The target is a putative restriction endonuclease domain-containing protein from Cyanobacteriota.

Target sequence: MVVTVNNSLTLREFLQLPETKPRKEFIDGQIIPKPMPQGKHSTIQGDLVPAINASLKPQRIARAYPELRCTFGSRSLVPDVSVFLWENIPRDADGKVLNNFAIAPDWLIEILSPDQNQTKSVISYQLSVISYQLSDVSFKLKLF

Starting binder sequence: VVIVIFDGLKFAYFSEDPDDDVFEAVIVLPDDDDGEEIYIYIRSSSKESLIKLLRYVLVDFVENWERNQ

Modelled complex:
């Protein structure tokens, strides 16, 4: 089978390809390579996973995973960190965690280094325009 | 695009896909060496879940990370 980067590729065809370094994602029929991580990105990712797990795992609320392929809908993503509610972690009939996660994570987390930051200037301008006196993020978000 | 500041941290919250209920928040981490910023984008299909992770885990993570360099 000859695979092209831009056209007519199905999710099934994408999943038949070998994994690569850097990892590749599949979004809306397109293969999107992820950048190789660098020191600041890796430091935050490496600290974030255990921080989430320390808070949520002992009570079986949720669990965080680094670099896990998650396939759902027409997408196959490799988030920097994915977090699943405990009840949503895919398991076989014996209760063992599956190797393949074919479900959307409950939280998908991406870390963006400054070098890749085309949204950096947009976010800075909007933050300066929409400053709020905040005591409750959920309430303020609903007002928009 | 909606941007919200929470407890001294910069957050941005918006939904861009009208066919999907996808909620996003952005945590802005200052780079302690160069004045550059690092962005952590968090997405969820549940607004309530997004806010819980921010409140109960990520705010403390960011505060400890910044204070520890």

All structures and effects described here come from computation, not from experiment.

## Variant 1: I42V

Per the model, I42V probably does not alter affinity for the target. Ile42, in the binder's fourth strand, rests against target Trp107 and Ile109. Valine, a carbon shorter, reaches only Ile109 as the binder repositions, but keeps the branched shape that suits a strand. The starting design remains the incumbent.

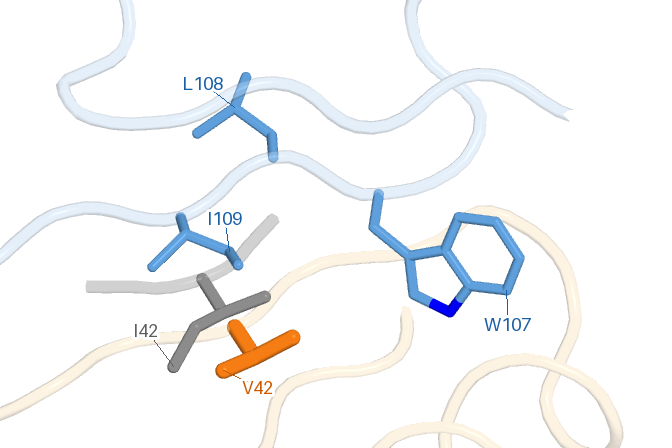
I42V beside target Trp107, Leu108 and Ile109, with the old side chain gray, the new one orange and target residues blue. The close-ups each come from a single predicted structure, whose polar contacts are dashed; the text goes by what most predictions agree on, which may be fewer bonds.

## Variant 2: Y41V

The Y41V variant is predicted to perform better than the incumbent, and replaces it. In the fourth strand, tyrosine and valine both make a backbone hydrogen bond with target Glu110 and lean on target Leu112. The binder shifts without adding contacts, so these leave the gain unexplained. Valine's preference for strands may steady the pairing.

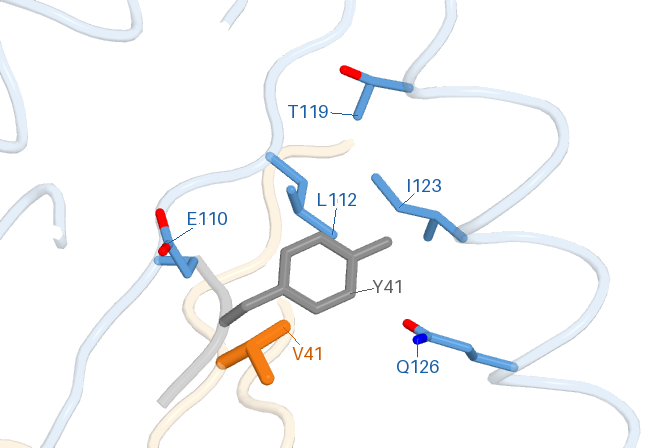
Y41V with target Glu110, Leu112 and Ile123.

## Variant 3: L58W

It would seem that L58W leaves predicted affinity lower. Leu58, in the binder's helix, grazes target Leu48, whereas tryptophan finds no lasting partner. Neighboring binder Val57 loses target Leu56, which binder Tyr56 picks up. The bulky ring may disturb how the helix sits, and the swap is dropped.

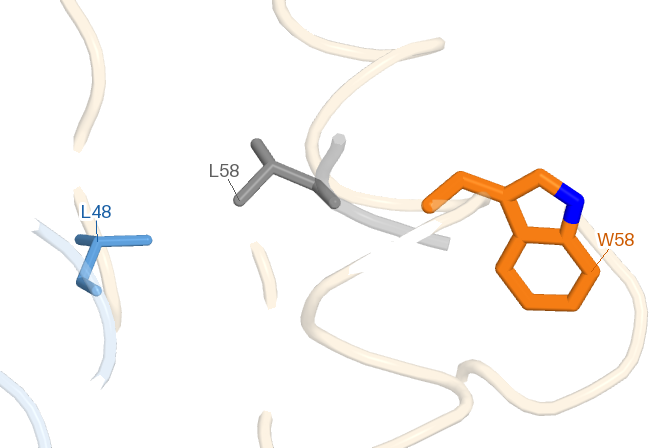
L58W near target Leu48.

## Variant 4: I38W and Y39F

If the binder takes on I38W and Y39F, its modelled engagement with the target will likely be enhanced. Both lie in the fourth strand. Ile38 touches target Lys40, Ile44 and Ser113; tryptophan keeps these and spreads to Gln38, His41, Ile111, Leu112 and Pro114. Phe39 retains the backbone hydrogen bond with target Leu112 but trades Ile123 and Leu127 for Asn117.

As the binder resettles, its Glu16 also forms a hydrogen bond with target Gln133. The broad indole ring filling a roomy site is a plausible source of the gain, though neither swap is tested alone. Both enter the incumbent.

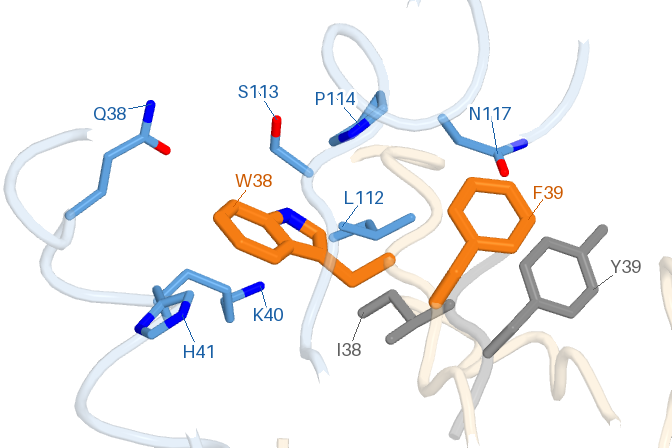
I38W and Y39F among target Gln38, Lys40, His41, Leu112, Pro114 and Asn117.

## Variant 5: D21Y

D21Y renders the binder less potent in the prediction. Asp21, in the third strand, has no stable partner. Tyrosine meets target Phe72, Ala104, Pro105 and Leu108 and hydrogen-bonds to the Pro105 backbone. However, the binder moves, its Phe6 and Phe11 leave target Leu134, and the bond to Gln133 breaks. An attractive local patch apparently fails to make up for the altered overall fit, and Asp21 stays.

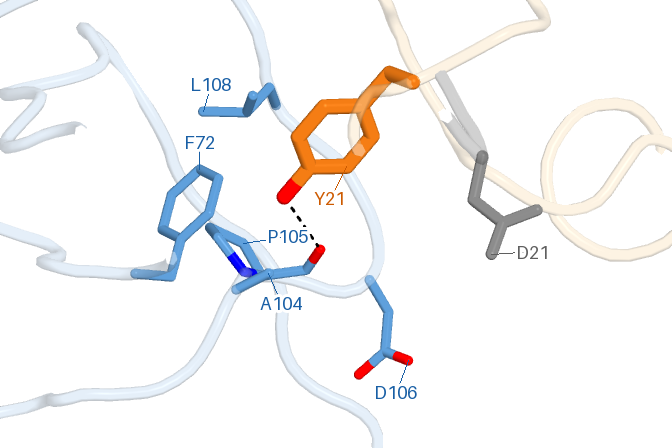
D21Y by target Phe72, Ala104, Pro105 and Leu108, with the old binder laid onto the new pose.

## Variant 6: S49K

Calculations indicate that S49K is neutral toward complex formation. Ser49, in the helix, touches target Trp107 and hydrogen-bonds to it through the backbone. Lysine does the same and adds a salt bridge with target Asp106, while contacts with target Gln133 and Val137 lapse. An exposed charge pair competes with water, which may limit its value. The incumbent stands.

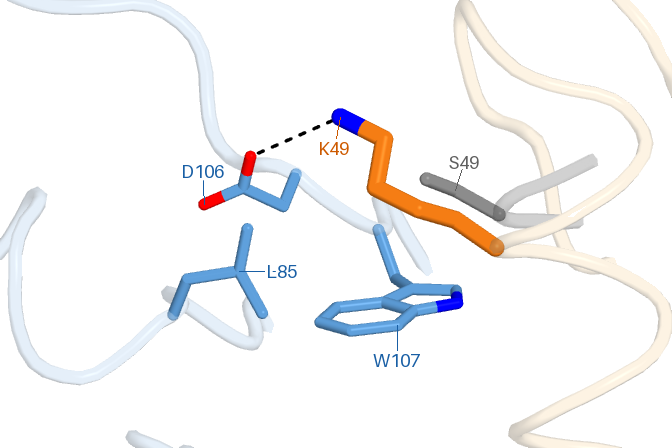
S49K beside target Asp106 and Trp107.

## Variant 7: F14Y and S15D

Per the model, F14Y with S15D probably lowers affinity. In the second strand, Phe14 lies against target Leu134 and Ser15 brushes target Tyr125. Neither replacement holds a contact in the shifted complex. Added polarity may suit this hydrophobic face poorly, although the two effects cannot be separated. Neither swap is kept.

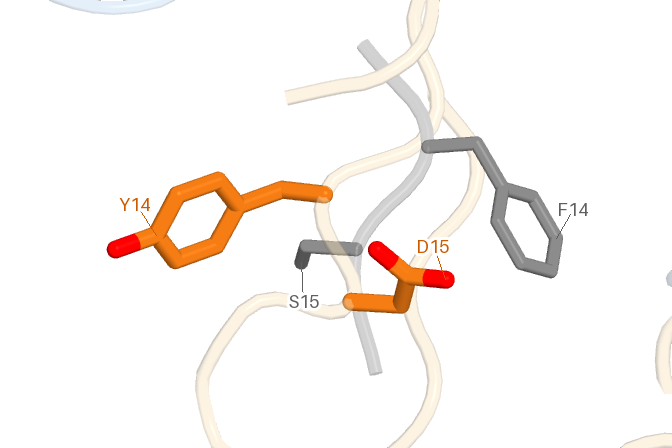
F14Y and S15D, with the old binder laid onto the new pose and no target residue close enough to draw.

## Variant 8: F6Y and I40Q

The variant with F6Y and I40Q is predicted to perform far worse than the incumbent. Phe6, in the first strand, contacts target Leu134 and Ser135, and Ile40, in the fourth, contacts target Ile44. The model cannot place the altered binder reliably, so its new contacts are unknown. Both swaps bring polar groups to largely nonpolar sites, a possible reason for the decline, and both are discarded.

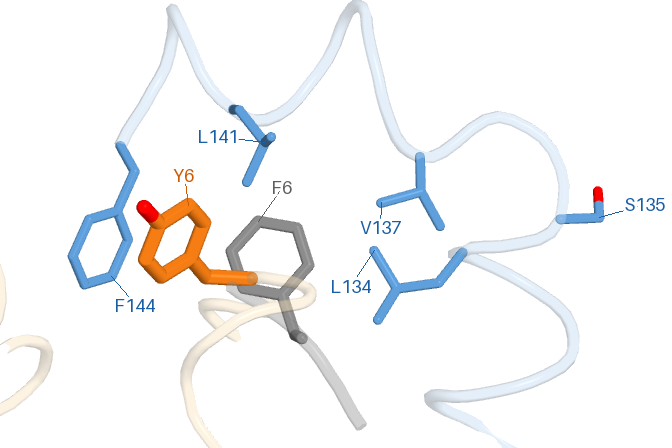
F6Y near target Leu134, Ser135 and Val137.

## Variant 9: Y13A and F14Y

It would seem that Y13A with F14Y leaves computed affinity lower. These second-strand rings cover target Val122 and Tyr125 (Tyr13) and Leu134 (Phe14). After the binder shifts, alanine holds no contact and Tyr14 only skims target Gln126 and Leu127. F14Y again accompanies a decline, but removing the ring at 13 could matter as much. The incumbent is unchanged.

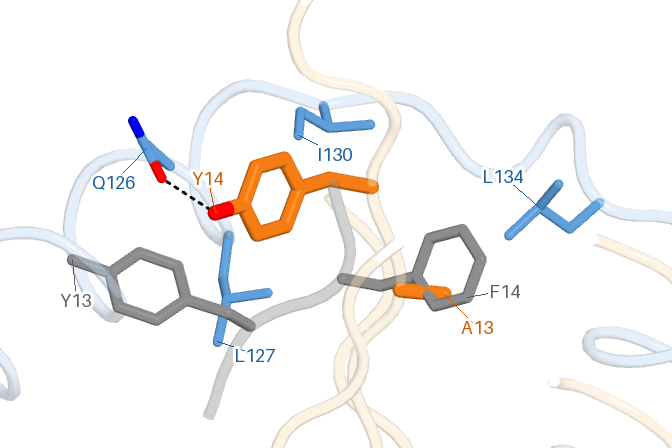
Y13A and F14Y with target Gln126, Leu127, Ile130 and Leu134, the old binder laid onto the new pose.

## Variant 10: S15W and K47E

If the binder takes on S15W and K47E, its predicted engagement will likely be preserved. Ser15 in the second strand and Lys47 in the helix only graze target Tyr125 and Gln133, respectively, and their replacements find no firm partner. Binder Phe6 and Phe11 leave target Leu134 here too, so that loss alone need not bring a decline. The pair is not adopted.

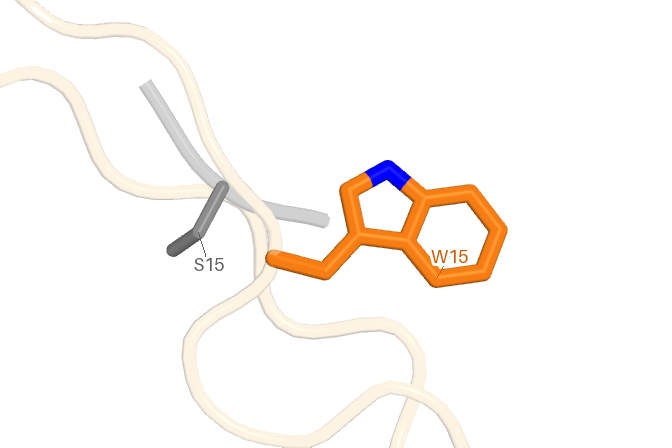
S15W, with the old binder laid onto the new pose and no target residue within drawing range.

## Variant 11: R43N and R55S

R43N with R55S renders the binder less potent, as modelled. Asn43 keeps the fourth strand's backbone hydrogen bond with target Leu108. In the helix, Arg55 lies against target Ser138, whereas the short serine just reaches Leu141, and the binder shifts. Lost reach at 55 or asparagine's weaker preference for strands could be responsible. Both arginines stay.

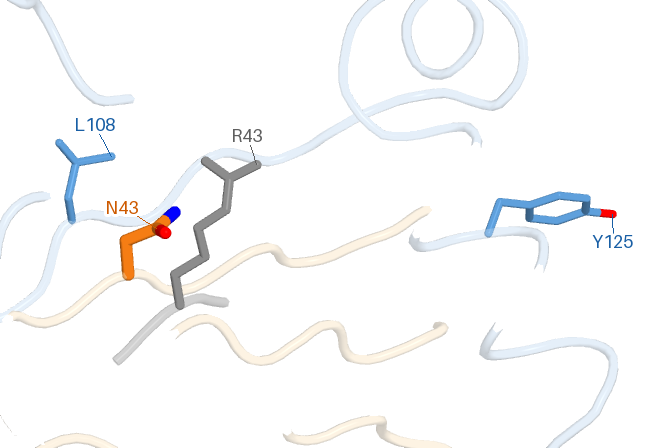
R43N near target Leu108 and Tyr125.

## Variant 12: F6Y and L50F

Calculations indicate that F6Y with L50F strongly disfavors complex formation. Tyr6 loses the first strand's hold on target Leu134 and Ser135. Helix position 50 skims target Trp107 with either side chain, but binder Ile42 loses Trp107 in the rearranged complex. The recurrence of F6Y raises suspicion of its hydroxyl without isolating it. The pair is rejected.

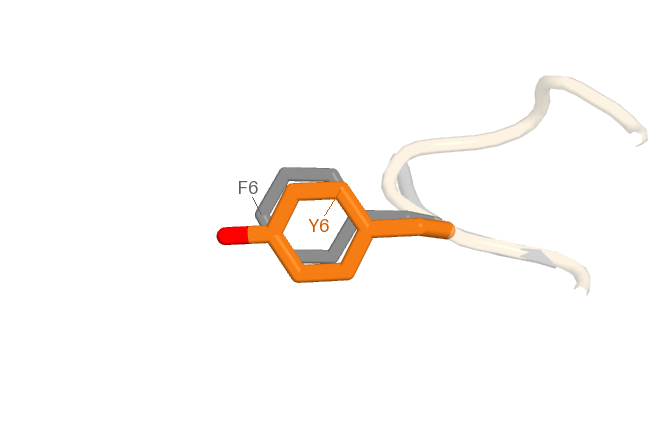
F6Y, with the old binder laid onto the new pose and no target residue near enough to show.

## Variant 13: I42V

Per the model, I42V probably does not alter the affinity of the present incumbent. This time valine keeps both of isoleucine's fourth-strand partners, target Trp107 and Ile109, although the binder moves. Either branched hydrophobic residue appears adequate, and Ile42 is retained.

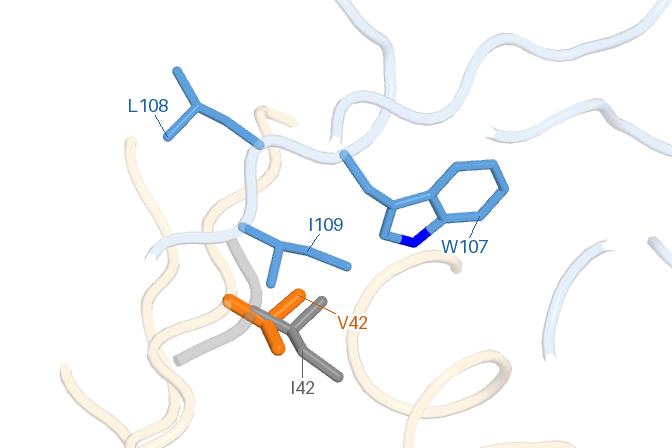
I42V against target Trp107, Leu108 and Ile109.

## Variant 14: E37D and R43K

The variant with E37D and R43K is predicted to perform on par with the incumbent. Loop residue Glu37 brushes target Ser113 and Pro114, and aspartate only Pro114. Lys43 maintains the strand's backbone hydrogen bond with target Leu108. Both swaps conserve charge where the side chains contribute little contact, which may explain the tolerance. Neither is carried forward.

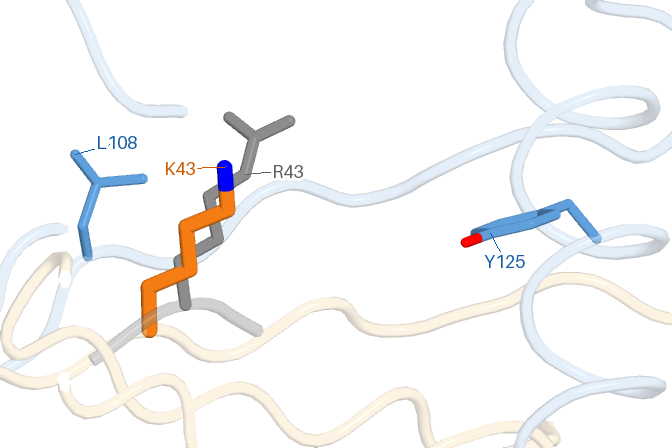
R43K near target Leu108 and Tyr125.

## Variant 15: F39L and S45N

It would seem that F39L with S45N leaves predicted affinity where it was. Leu39 keeps the fourth strand's backbone bond with target Leu112, and its side chain meets that residue instead of Asn117. Loop position 45 remains at the fringe of target Asp106. A ring at 39 therefore looks dispensable, but the incumbent stays.

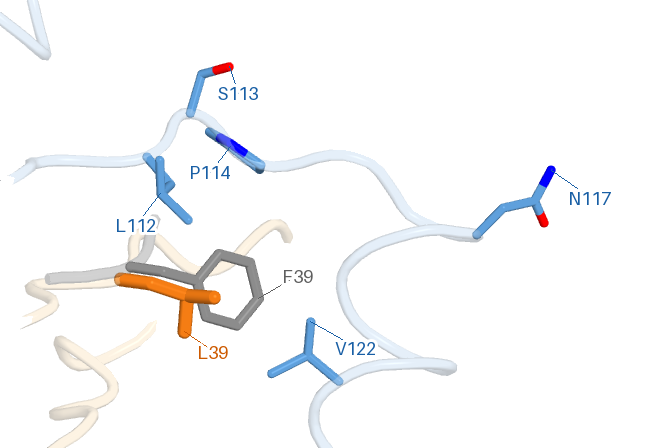
F39L with target Leu112, Pro114 and Asn117.

## Variant 16: Y13F and L50K

If the binder takes on Y13F and L50K, its modelled engagement will likely be severely impaired. Second-strand position 13 loses target Val122 and Tyr125. In the helix, Lys50 exchanges leucine's light touch on target Trp107 for a salt bridge with target Glu87. The charge may draw the binder into a poorer orientation, or Tyr13's hydroxyl may be missed. Both swaps are dropped.

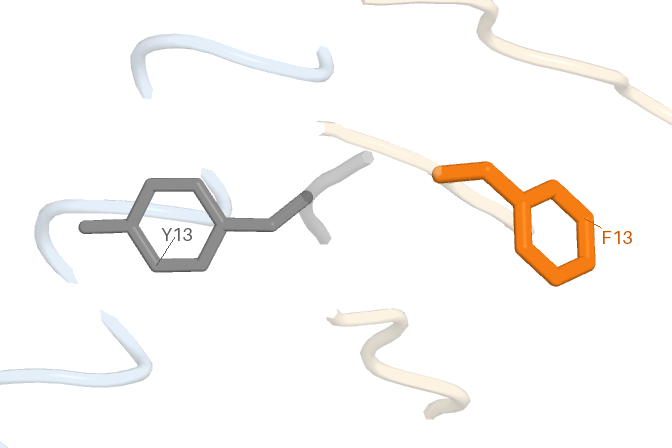
Y13F, with the old binder laid onto the new pose and no target residue close enough to appear.

## Variant 17: F6Y and F61G

F6Y with F61G renders the binder far less potent in the prediction. Tyr6 again lacks the first-strand contacts with target Leu134 and Ser135. Phe61, in the helix, covers target Asp47, Leu48 and Ala51; glycine gives these up and also tends to destabilize helices. The binder shifts, and either swap could account for the decline. The incumbent holds.

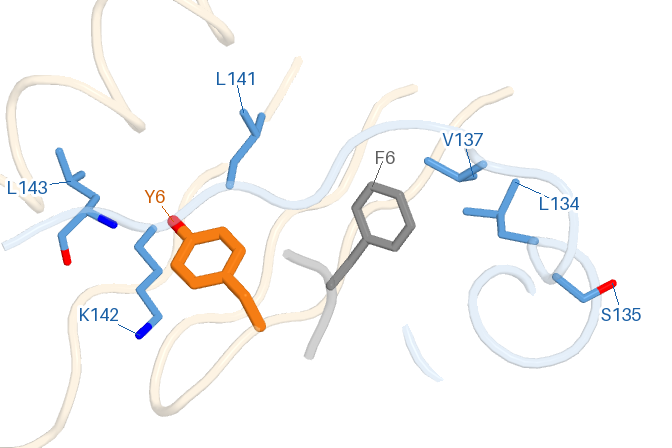
F6Y near target Leu134, Ser135 and Leu141.

## Variant 18: I51L and L53F

Calculations indicate that I51L with L53F favors complex formation. Both sit in the helix. Ile51 touches target Val137, and leucine adds Leu134 and Leu141. Leu53 touches target Trp107, and phenylalanine adds Ile52, Val83 and Ile109. Fuller nonpolar packing on both patches plausibly explains the gain, though the individual shares are unknown. This variant becomes the incumbent.

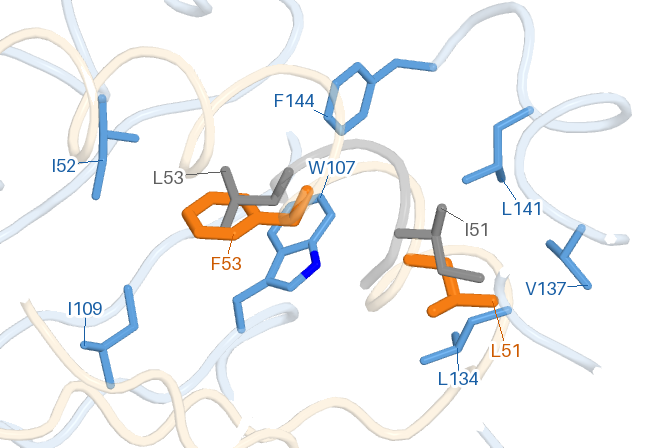
I51L and L53F among target Ile52, Trp107, Ile109, Leu134, Val137 and Leu141.

## What this target wants

The best design carries I38W, Y39F, Y41V, I51L and L53F. It is predicted to bind far better than the starting design, with a confidently modelled interface.

Final binder sequence: VVIVIFDGLKFAYFSEDPDDDVFEAVIVLPDDDDGEEWFIVIRSSSKESLLKFLRYVLVDFVENWERNQ

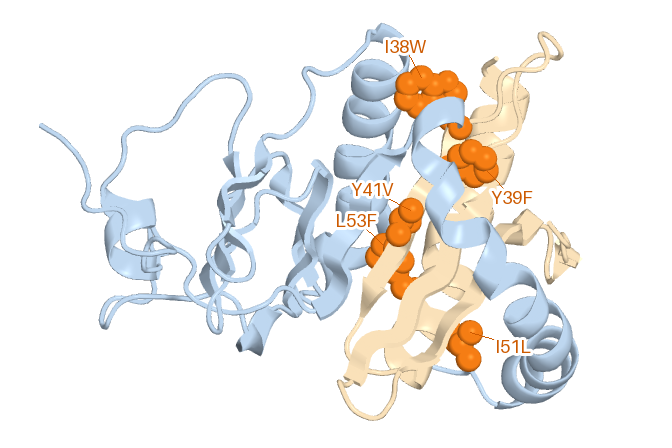
The whole final complex, with the target pale blue, the binder pale orange and side chains that differ from the start as orange spheres.

The predictions favor a strand that pairs with the target's own, with binder residues 39, 41 and 43 hydrogen-bonding to the backbones of target Leu112, Glu110 and Leu108. Along it, they favor a large aromatic at 38, phenylalanine or leucine at 39, valine over tyrosine at 41, isoleucine or valine at 42, and arginine or lysine at 43.

They also favor broad hydrophobic packing from the binder's helix: Leu51 against target Leu134, Val137 and Leu141, Phe53 against target Trp107 and its neighbors, and Phe61 and Trp65 along the target helix bearing Asp47. Binder Phe6, Phe11 and Phe14 cover the target helix around Ile130 and Leu134.

The predictions disfavor tryptophan at binder position 58 and tyrosine at 21. Tyrosine at 6 or 14, replacement of Tyr13, glutamine at 40 and glycine at 61 also look best avoided, although each appears only alongside another swap. New salt bridges from 49 or 50 accompany no predicted gain, so close nonpolar fit around the paired strand looks the more promising route.